# Side-chain substitutions in a minibinder against a DUF1579 domain-containing protein

The target is a DUF1579 domain-containing protein from a Verrucomicrobiales bacterium.

Target sequence: MLGCAFAPQIQAQASLADRIAEAQAEWLIKSWEGDVDGSKVSLSFKWVIEGHVIASHFKGNNSESFSLIAVNPESGEVEQTGYNKDGKKNTGSWGPKDEMPFLKLTSKDGEGNSQTMGVGFRLIDENNLELQIFNVDANGTVADFSEFSLEMKSVKAKKKI

Starting binder sequence: DEEEEEEIREMLEQILQKLIIAYNNPGPNRRFKRQLRPLIEIAEALQNTKPDDEEEREELREATESVGNTFYMLMVFFA

This is the structural model for those sequences.
């Protein structure tokens, strides 16, 4: 019996870091802040296991989630798993949409219903991104155009002396 | 059918009730309130839509679910 004939080819061809480099998405892995009429929204990405696992932290006025992003070794997809501020689970998958990094994210609401959204990350320049939010229908199809968007600015790394 | 349509109507009523509560107590974010108003108008229009067949009933369900999803997204980012 061939002990490695199926698993290594499916799982091992590219690390999360390699996939991010191939997508030219290294620019995303930092901290971002947006200001919506005086209300702050923040989103950060940082390596917690170098090359393999990124932690994502989102915070709005009345929402917060913490998630891990990694390659699923069985499917080969870049997956996200986390929890929101009510302790409810969110899960998602990363891929490209219109040449930007794109997350399809499913979360449970306070009544236990699943809600799915698409989140696109359009790079405006080195320090500015447009976060684009898309409807996703019951069949998992992402809308062609974003429902709304907001601009976010990169935050310089905190000084540690 | 008749049971399916009633289910859609109940979903729509719950969504509209939540939208109106949020619109009347939106907190400090003015963009949140502005985005809720057209969503409420869509939900009210859907209440007045009478589907004539299975295709129109499914369109009503999809539109109702889309309103709910948009409200959820607004709550995540702007509430």
């Amino acid at each position: 019996m061939l002990g490695c004939a199926f698993a290594p080819q499916i799982q091992a061809q590219a690390s999360l870091a390699d996939r991010i480099a191939e997508a030219q998405a290294e620019w995303l892995i930092k901290s971002w802040e947006g200001d919506v009429d005086g209300s702050k929204v923040s989103l950060s990405f940082k390596w917690v296991i170098e090359g393999h696992v990124i932690a994502s932290h989102f915070k709005g006025n009345n929402s917060e989630s913490f998630s891990l992003i990694a390659v699923n070794p069985e499917s080969g997809e870049v997956e996200q798993t986390g929890y929101n501020k009510d302790g409810k689970k969110n899960t998602g998958s990363w891929g490209p949409k219109d040449e930007m990094p794109f997350l399809k994210l499913t979360s449970k609401d306070g009544e236990g219903n699943s809600q799915t959204m698409g989140v696109g990350f359009r790079l405006i320049d080195e320090n500015n991104l447009e976060l684009q939010i898309f409807n996703v229908d019951a069949n998992g199809t992402v809308a062609d155009f974003s429902e709304f968007s907001l601009e976010m600015k990169s935050v310089k790394a905190k000084k540690k002396i | 059918d008749e049971e399916e349509e009633e289910e859609i109507r109940e979903m729509l009523e719950q969504i509209l009730q939540k939208l109106i509560i949020a619109y009347n107590n939106p907190g400090p974010n003015r963009r949140f309130k502005r985005q809720l108003r057209p969503l409420i108008e869509i939900a009210e229009a859907l209440q007045n839509t009478k589907p004539d067949d299975e295709e129109e009933r499914e369109e009503l369900r999809e539109a109702t679910e889309s309103v709910g999803n948009t409200f959820y997204m607004l709550m995540v980012f702007f509430a």

All structures and binding outcomes described here are computational predictions, and none has been measured experimentally.

## Round 1: R31->K

The starting design is the first template, the best design so far against which a variant is compared. Its R31, in helix 2, rests against target V36 and hydrogen-bonds to the backbone of target S149, while its own backbone bonds to target D37. With R31->K, the modelled interaction is essentially unchanged, and the template is retained. Lysine keeps only the backbone bond, and several other contacts shift. The arginine's side-chain contacts therefore seem dispensable.

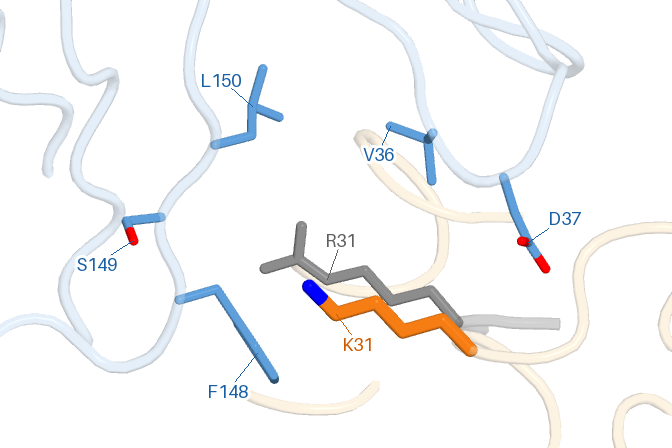
Binder R31->K near target V36, D37 and S149, with the old side chain in gray, the new one in orange and target residues in blue. These views use one predicted model apiece and draw its polar contacts as dashes; the text counts only contacts that most of the models share.

## Round 2: R30->F

Binder R30, in helix 2, only grazes target D37. The R30->F variant is predicted to bind more weakly and is set aside. It has no reliable placement on the target, so its contacts cannot be read. An aromatic ring is plausibly a poorer neighbour than arginine for an acidic loop residue.

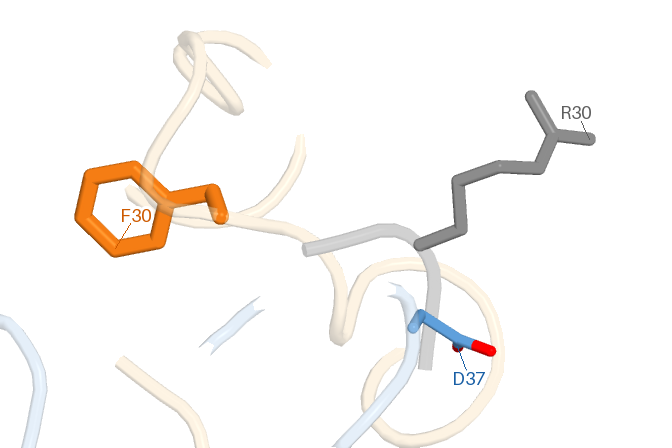
Binder R30->F near target D37, with the variant superimposed on the template's pose.

## Round 3: L74->S

In helix 3, binder L74 lies against the ring of target F148. After L74->S, the modelled interaction gets much weaker, and leucine stays. The model cannot settle on a bound arrangement. Serine is small and polar, so it probably leaves F148 without a hydrophobic partner at this spot, and it may also support the helix less well.

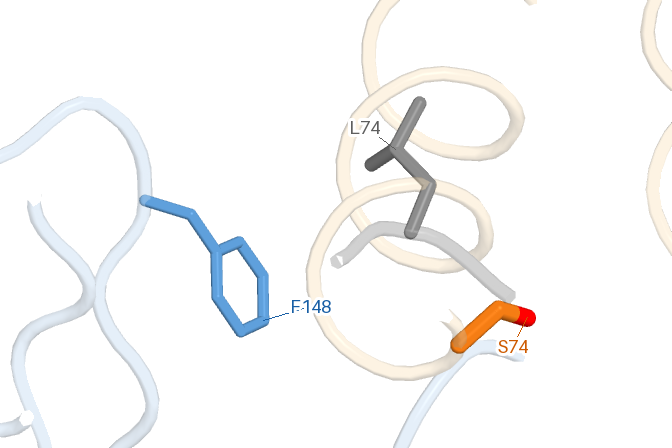
Binder L74->S beside target F148.

## Round 4: R30->G

This substitution removes the side chain of binder R30, which sits at the edge of contact with target D37. The variant is predicted to bind far more weakly and is dropped. No dependable pose emerges. Glycine, like phenylalanine, gives up the positive charge near D37, and its flexibility may also loosen helix 2, which could explain the larger penalty.

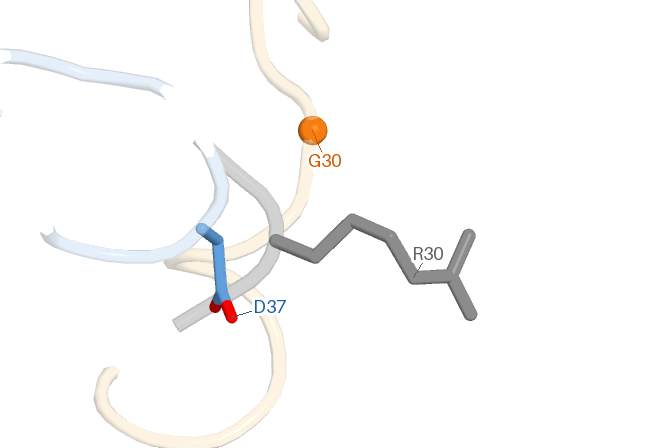
Binder R30->G near target D37, with the variant overlaid on the template's pose.

## Round 5: T70->I

Binder T70, in helix 3, hydrogen-bonds to target N135 and leans on target E147. With T70->I, the modelled interaction gets stronger, and this variant becomes the template. Isoleucine loses the hydrogen bond but stays against E147. Binder S66 now bonds to N135, and the backbone of binder R30 bonds to target D37, although binder N29 releases target S39. Isoleucine probably adds nonpolar contact while keeping threonine's branched shape, with S66 taking over the polar role.

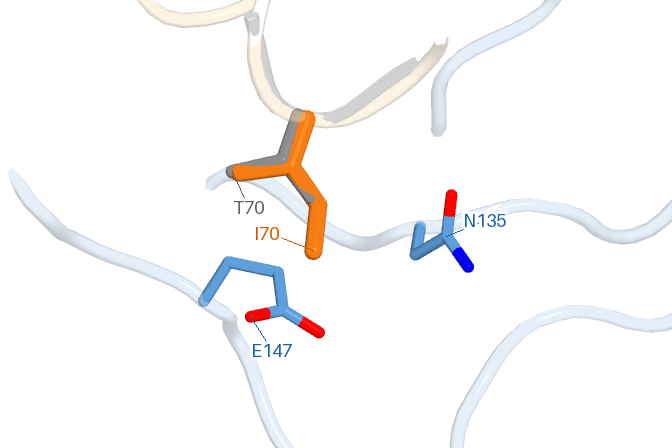
Binder T70->I beside target N135 and E147.

## Round 6: Q35->Y

Binder Q35, in helix 2, makes only marginal contact with target F148. The Q35->Y variant is predicted to bind more weakly, so the template stands. Tyrosine does settle against F148, but hydrogen bonds disappear between binder N69 and the target T116 backbone, and between binder Y72 and target S107. The bulky ring may gain its contact by nudging helix 3 out of position.

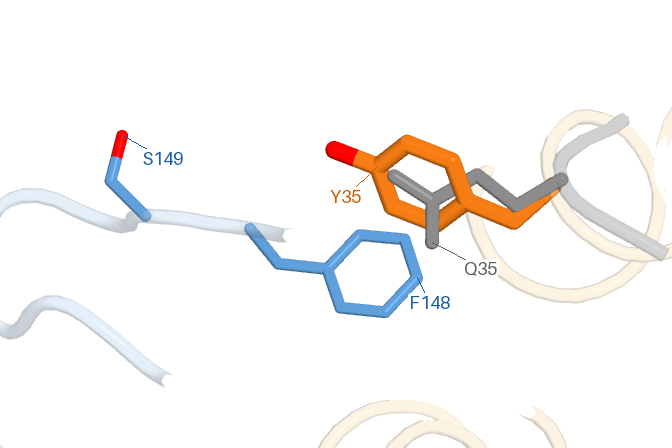
Binder Q35->Y near target F148 and S149.

## Round 7: F32->R

Binder F32, also in helix 2, brushes target D37. The modelled interaction becomes much weaker with F32->R, and the substitution is discarded. The variant's position on the target is uncertain, and so faint an original contact does not explain the loss. The phenylalanine may instead help to hold the binder's own fold together.

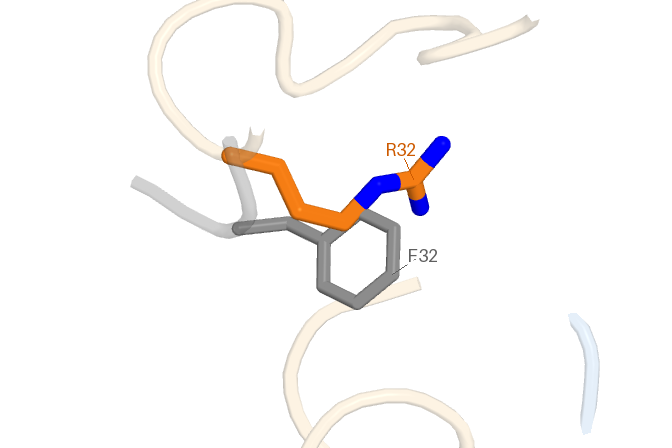
Binder F32->R, with no target residue near enough to be drawn.

## Round 8: I70->Q

The template's I70 sits against target E147 from helix 3. When I70->Q is made, the binder is predicted to bind far more weakly, so isoleucine is kept. No trustworthy complex is obtained. Because polar threonine was workable here, polarity alone is an unlikely cause. Threonine and isoleucine both branch next to the backbone, and the longer, more flexible glutamine may lack that compact fit.

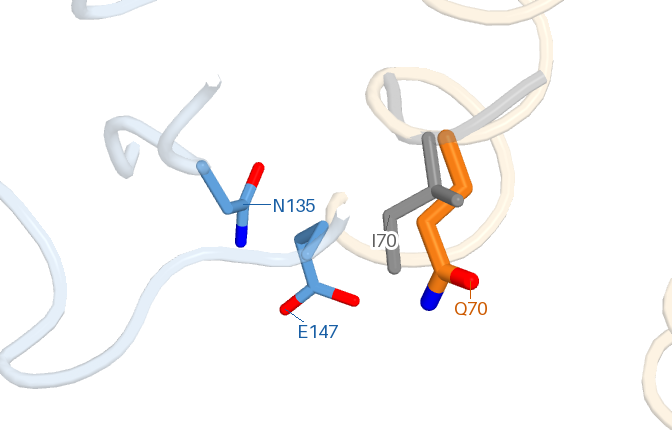
Binder I70->Q beside target N135 and E147.

## Round 9: Y72->L

From helix 3, binder Y72 hydrogen-bonds to target S107 and lies across target Q115 and M117. Y72->L makes the modelled interaction much weaker and is not carried forward. Leucine still touches Q115 and M117 but cannot bond to S107, and binder N69 loses its bond to the target T116 backbone. This strand surface seems to favor tyrosine's broad ring and polar tip, though the substitution does not separate their contributions.

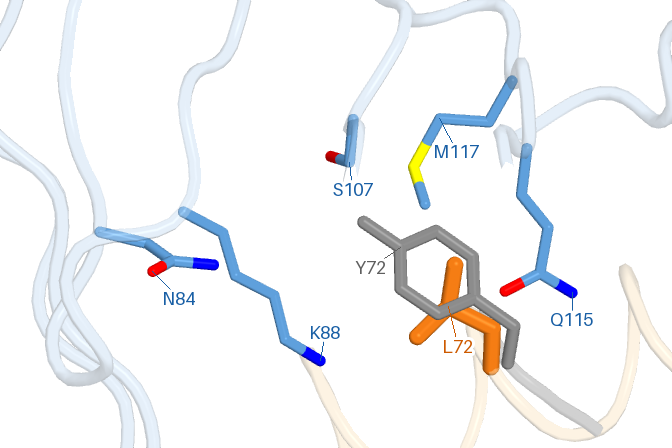
Binder Y72->L among target S107, Q115 and M117.

## Round 10: E65->Q

Binder E65, in helix 3, just reaches target A138 in a loop. E65->Q leaves predicted binding about where it was, and the template is unchanged. Glutamine makes the same faint contact, suggesting that the negative charge matters little. The bond from binder N69 to target T116 is lost here too, so its loss alone probably does not explain rounds 6 and 9.

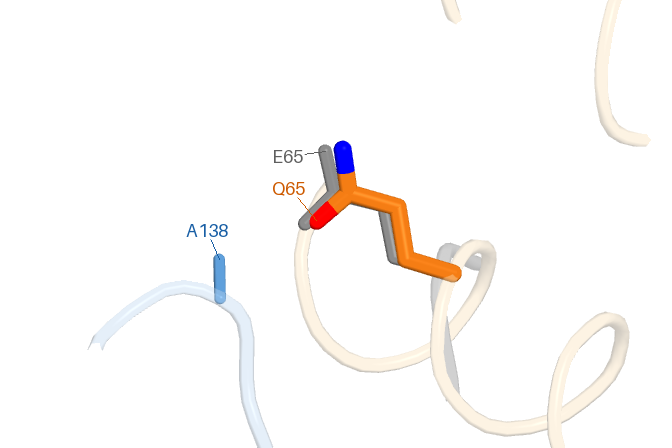
Binder E65->Q near target A138.

## Round 11: P38->R

Binder P38, in helix 2, has no persistent contact with the target. The P38->R variant is predicted to bind more tightly and takes over as the template. Arginine forms a salt bridge with target E147. Binder N29 also gains contacts with target V36, D37 and S39, while the backbones of binder R30 and R31 let go of target D37. The new charge pair is the likely source of the gain, although removing a proline may also relax the helix.

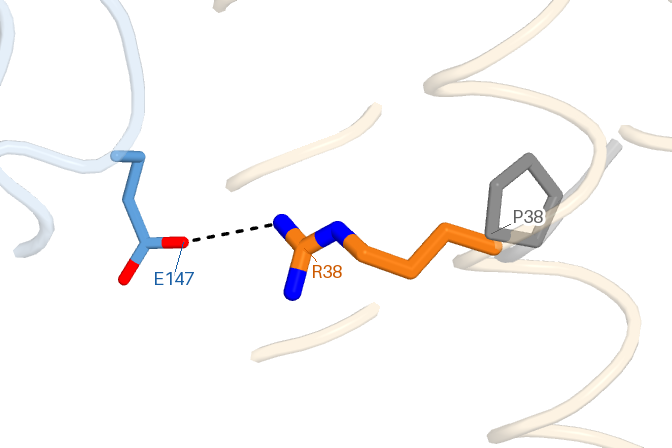
Binder P38->R beside target E147.

## Round 12: F78->L

At the end of helix 3, binder F78 contacts target V36, S39 and F148, and its backbone hydrogen-bonds to S39. The modelled interaction holds roughly steady with F78->L, so phenylalanine remains. Leucine still meets V36 and F148 but loses S39. Among other shifts, binder F77 gains contact with target L150, and binder A79 loses its bond to target N62. A sizeable hydrophobic side chain appears sufficient here, with or without a ring.

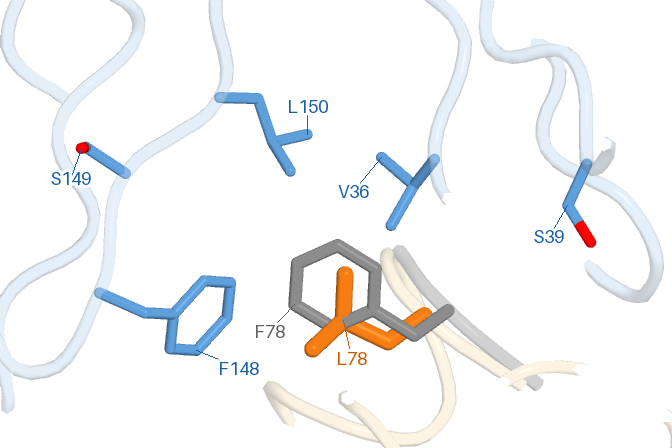
Binder F78->L near target V36, S39 and F148.

## Round 13: R31->T

In the current template, binder R31 hydrogen-bonds from helix 2 to the backbone of target S149. The modelled interaction gets stronger with R31->T, which is adopted into the template. Threonine itself only skims target V36, but binder N29 now rests against V36 and the backbone of binder R30 regains its bond to target D37. As with lysine, the S149 bond proves expendable. The shorter side chain may let its neighbours sit closer to the target.

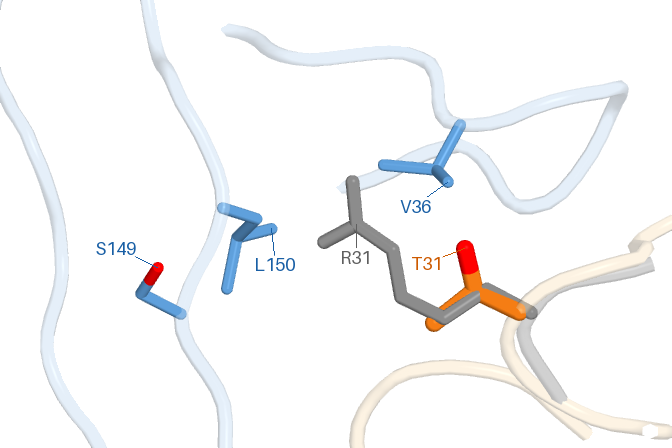
Binder R31->T near target V36, S149 and L150.

## Round 14: F77->L

Binder F77, in helix 3, nestles among target F58, M117, L131, I133 and F148, a hydrophobic patch on the strands. With F77->L, the binder is predicted to bind much more weakly, and the template is kept. Leucine retains F58 and F148 and picks up target L150, but no longer reaches M117, L131 or I133. Contacts shift elsewhere too, including a new salt bridge from binder K18 to target E111. Leucine is probably too small to fill the space that the ring occupies.

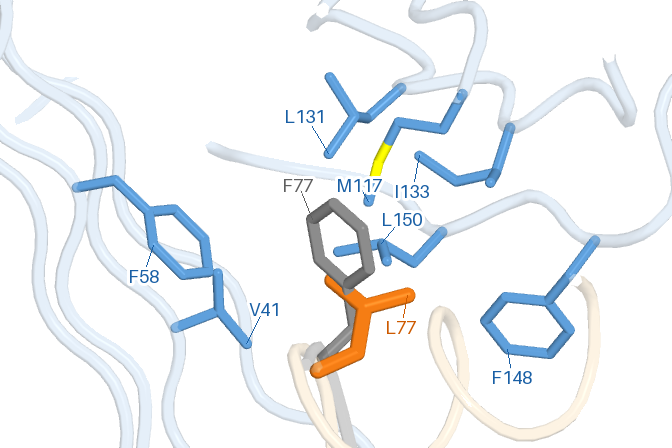
Binder F77->L among target F58, M117, L131, I133, F148 and L150.

## Round 15: A79->Q

The binder's C-terminal residue, A79, hydrogen-bonds through its backbone to target N62. A79->Q makes no appreciable difference to predicted binding and is not adopted. Glutamine preserves the same bond and adds nothing new, as is reasonable for a contact that does not involve the side chain.

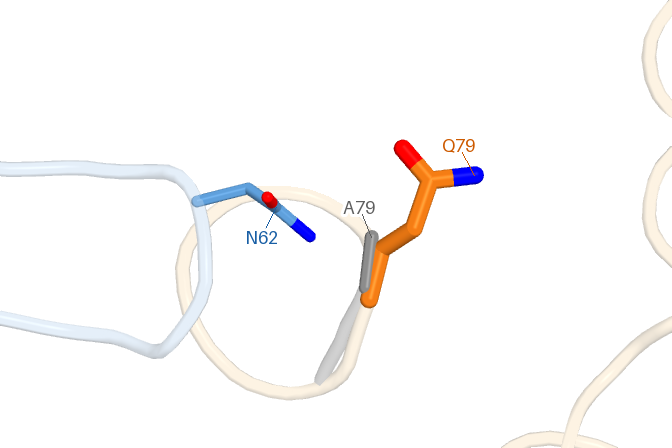
Binder A79->Q beside target N62.

## Round 16: R30->K

Binder R30 now engages target D37 from helix 2 through both a backbone hydrogen bond and a salt bridge. After R30->K, the modelled interaction gets weaker, so arginine stays. Lysine keeps the backbone bond but not the salt bridge, and binder N29 slips off target V36. Together with the phenylalanine and glycine variants, this suggests that the position needs arginine's reach and forked tip as well as its positive charge.

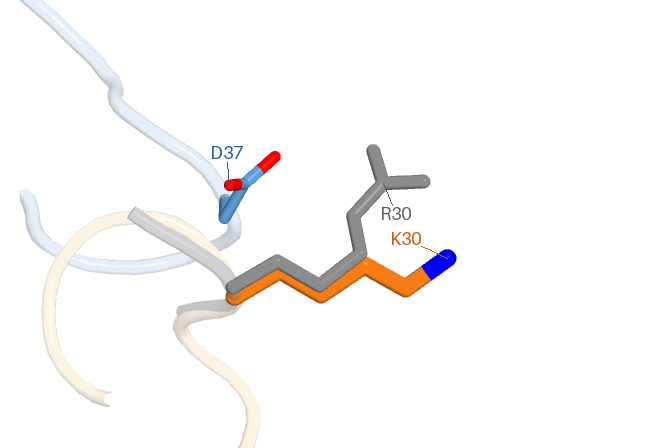
Binder R30->K beside target D37.

## Round 17: R38->L

Binder R38, in helix 2, forms a salt bridge with target E147. The R38->L variant is predicted to bind far more weakly and is passed over. Leucine finds no lasting partner on the target. Binder N29 and R30 lose contacts with target V36 and D37, respectively, although binder T31 gains a bond to D37. Since leucine also avoids proline's constraint on the helix, the gain in round 11 more likely comes from the salt bridge.

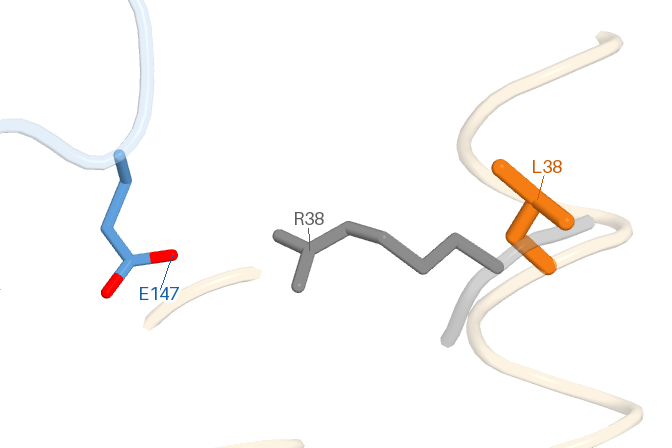
Binder R38->L near target E147.

## Round 18: F77->R

Binder F77 extends from helix 3 into the patch formed by target F58, M117, L131, I133 and F148. F77->R weakens the modelled interaction, and the template stands. The binder adopts a different pose, in which arginine touches target V36, hydrogen-bonds to target S39 and forms a salt bridge with target D37. The hydrophobic patch probably cannot accommodate a charge. The penalty is smaller than leucine's, but it describes another arrangement and does not show that arginine fits the original site.

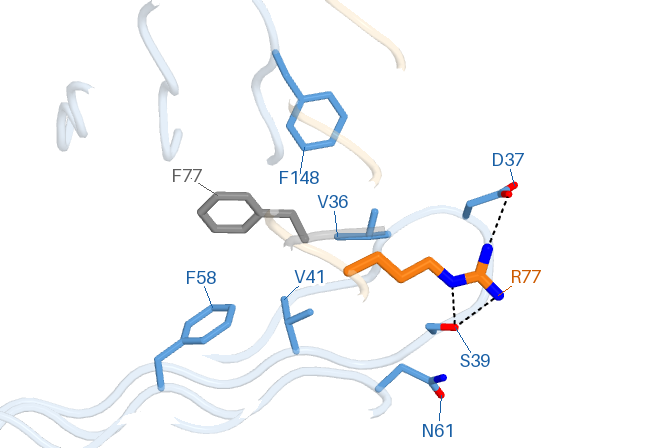
Binder F77->R with target V36, D37, S39, F58 and F148.

## Round 19: E65->K

Binder E65, in helix 3, lies at the fringe of the interface, lightly touching target A138. Predicted binding is much the same with E65->K, and the template is retained. Lysine makes no consistent target contact. With acidic, neutral and basic residues all behaving alike, this position probably faces mostly solvent.

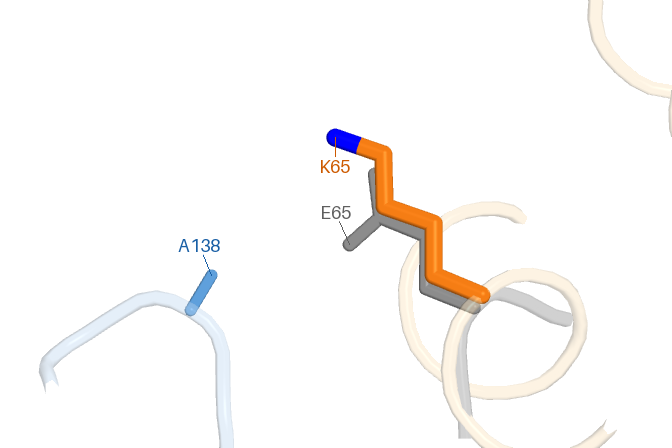
Binder E65->K near target A138.

## Final design and what the predictions favor

The best design is the template from round 13, carrying T70->I, P38->R and R31->T. It is predicted to bind far more tightly than the starting design, and its interface is modelled with confidence.

Final binder sequence: DEEEEEEIREMLEQILQKLIIAYNNPGPNRTFKRQLRRLIEIAEALQNTKPDDEEEREELREATESVGNIFYMLMVFFA

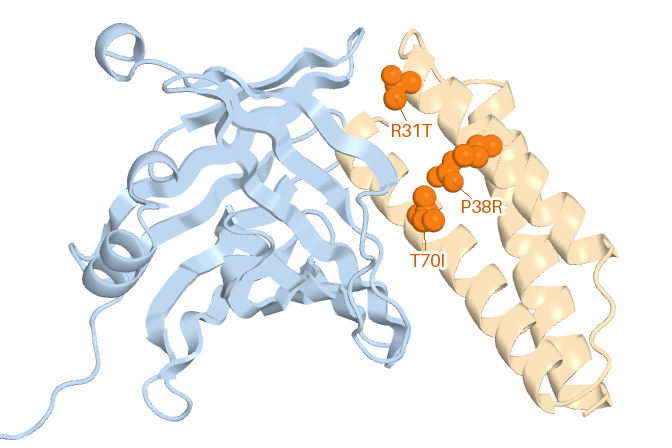
The final complex, with the target in pale blue, the binder in pale orange and the side chains that differ from the start as orange spheres.

The predictions favor a hydrophobic face on binder helix 3, laid against the target's strands. Binder position 77 does best with phenylalanine among target F58, M117, L131, I133 and F148. Position 74 favors a hydrophobic residue against target F148, position 72 tyrosine over target Q115 and M117, and position 70 isoleucine beside target N135 and E147. Position 78 accepts phenylalanine or leucine. Binder M73 and V76 also belong to this face, but neither is varied.

Around that core, the models favor arginines at binder positions 30 and 38, paired with target D37 and E147. Binder N29, S66 and N69 supply further hydrogen bonds, although their roles are not tested directly. Threonine is preferred at binder position 31, apparently for the room it leaves its neighbours, while positions 65 and 79 tolerate the substitutions tried.

The predictions argue against shrinking binder Y72, L74 or F77, placing a charge at 77, or putting glutamine at 70. They also disfavor replacing either salt-bridging arginine, adding an aromatic ring at 35, or exchanging binder F32 for arginine, even though F32 has little contact with the target.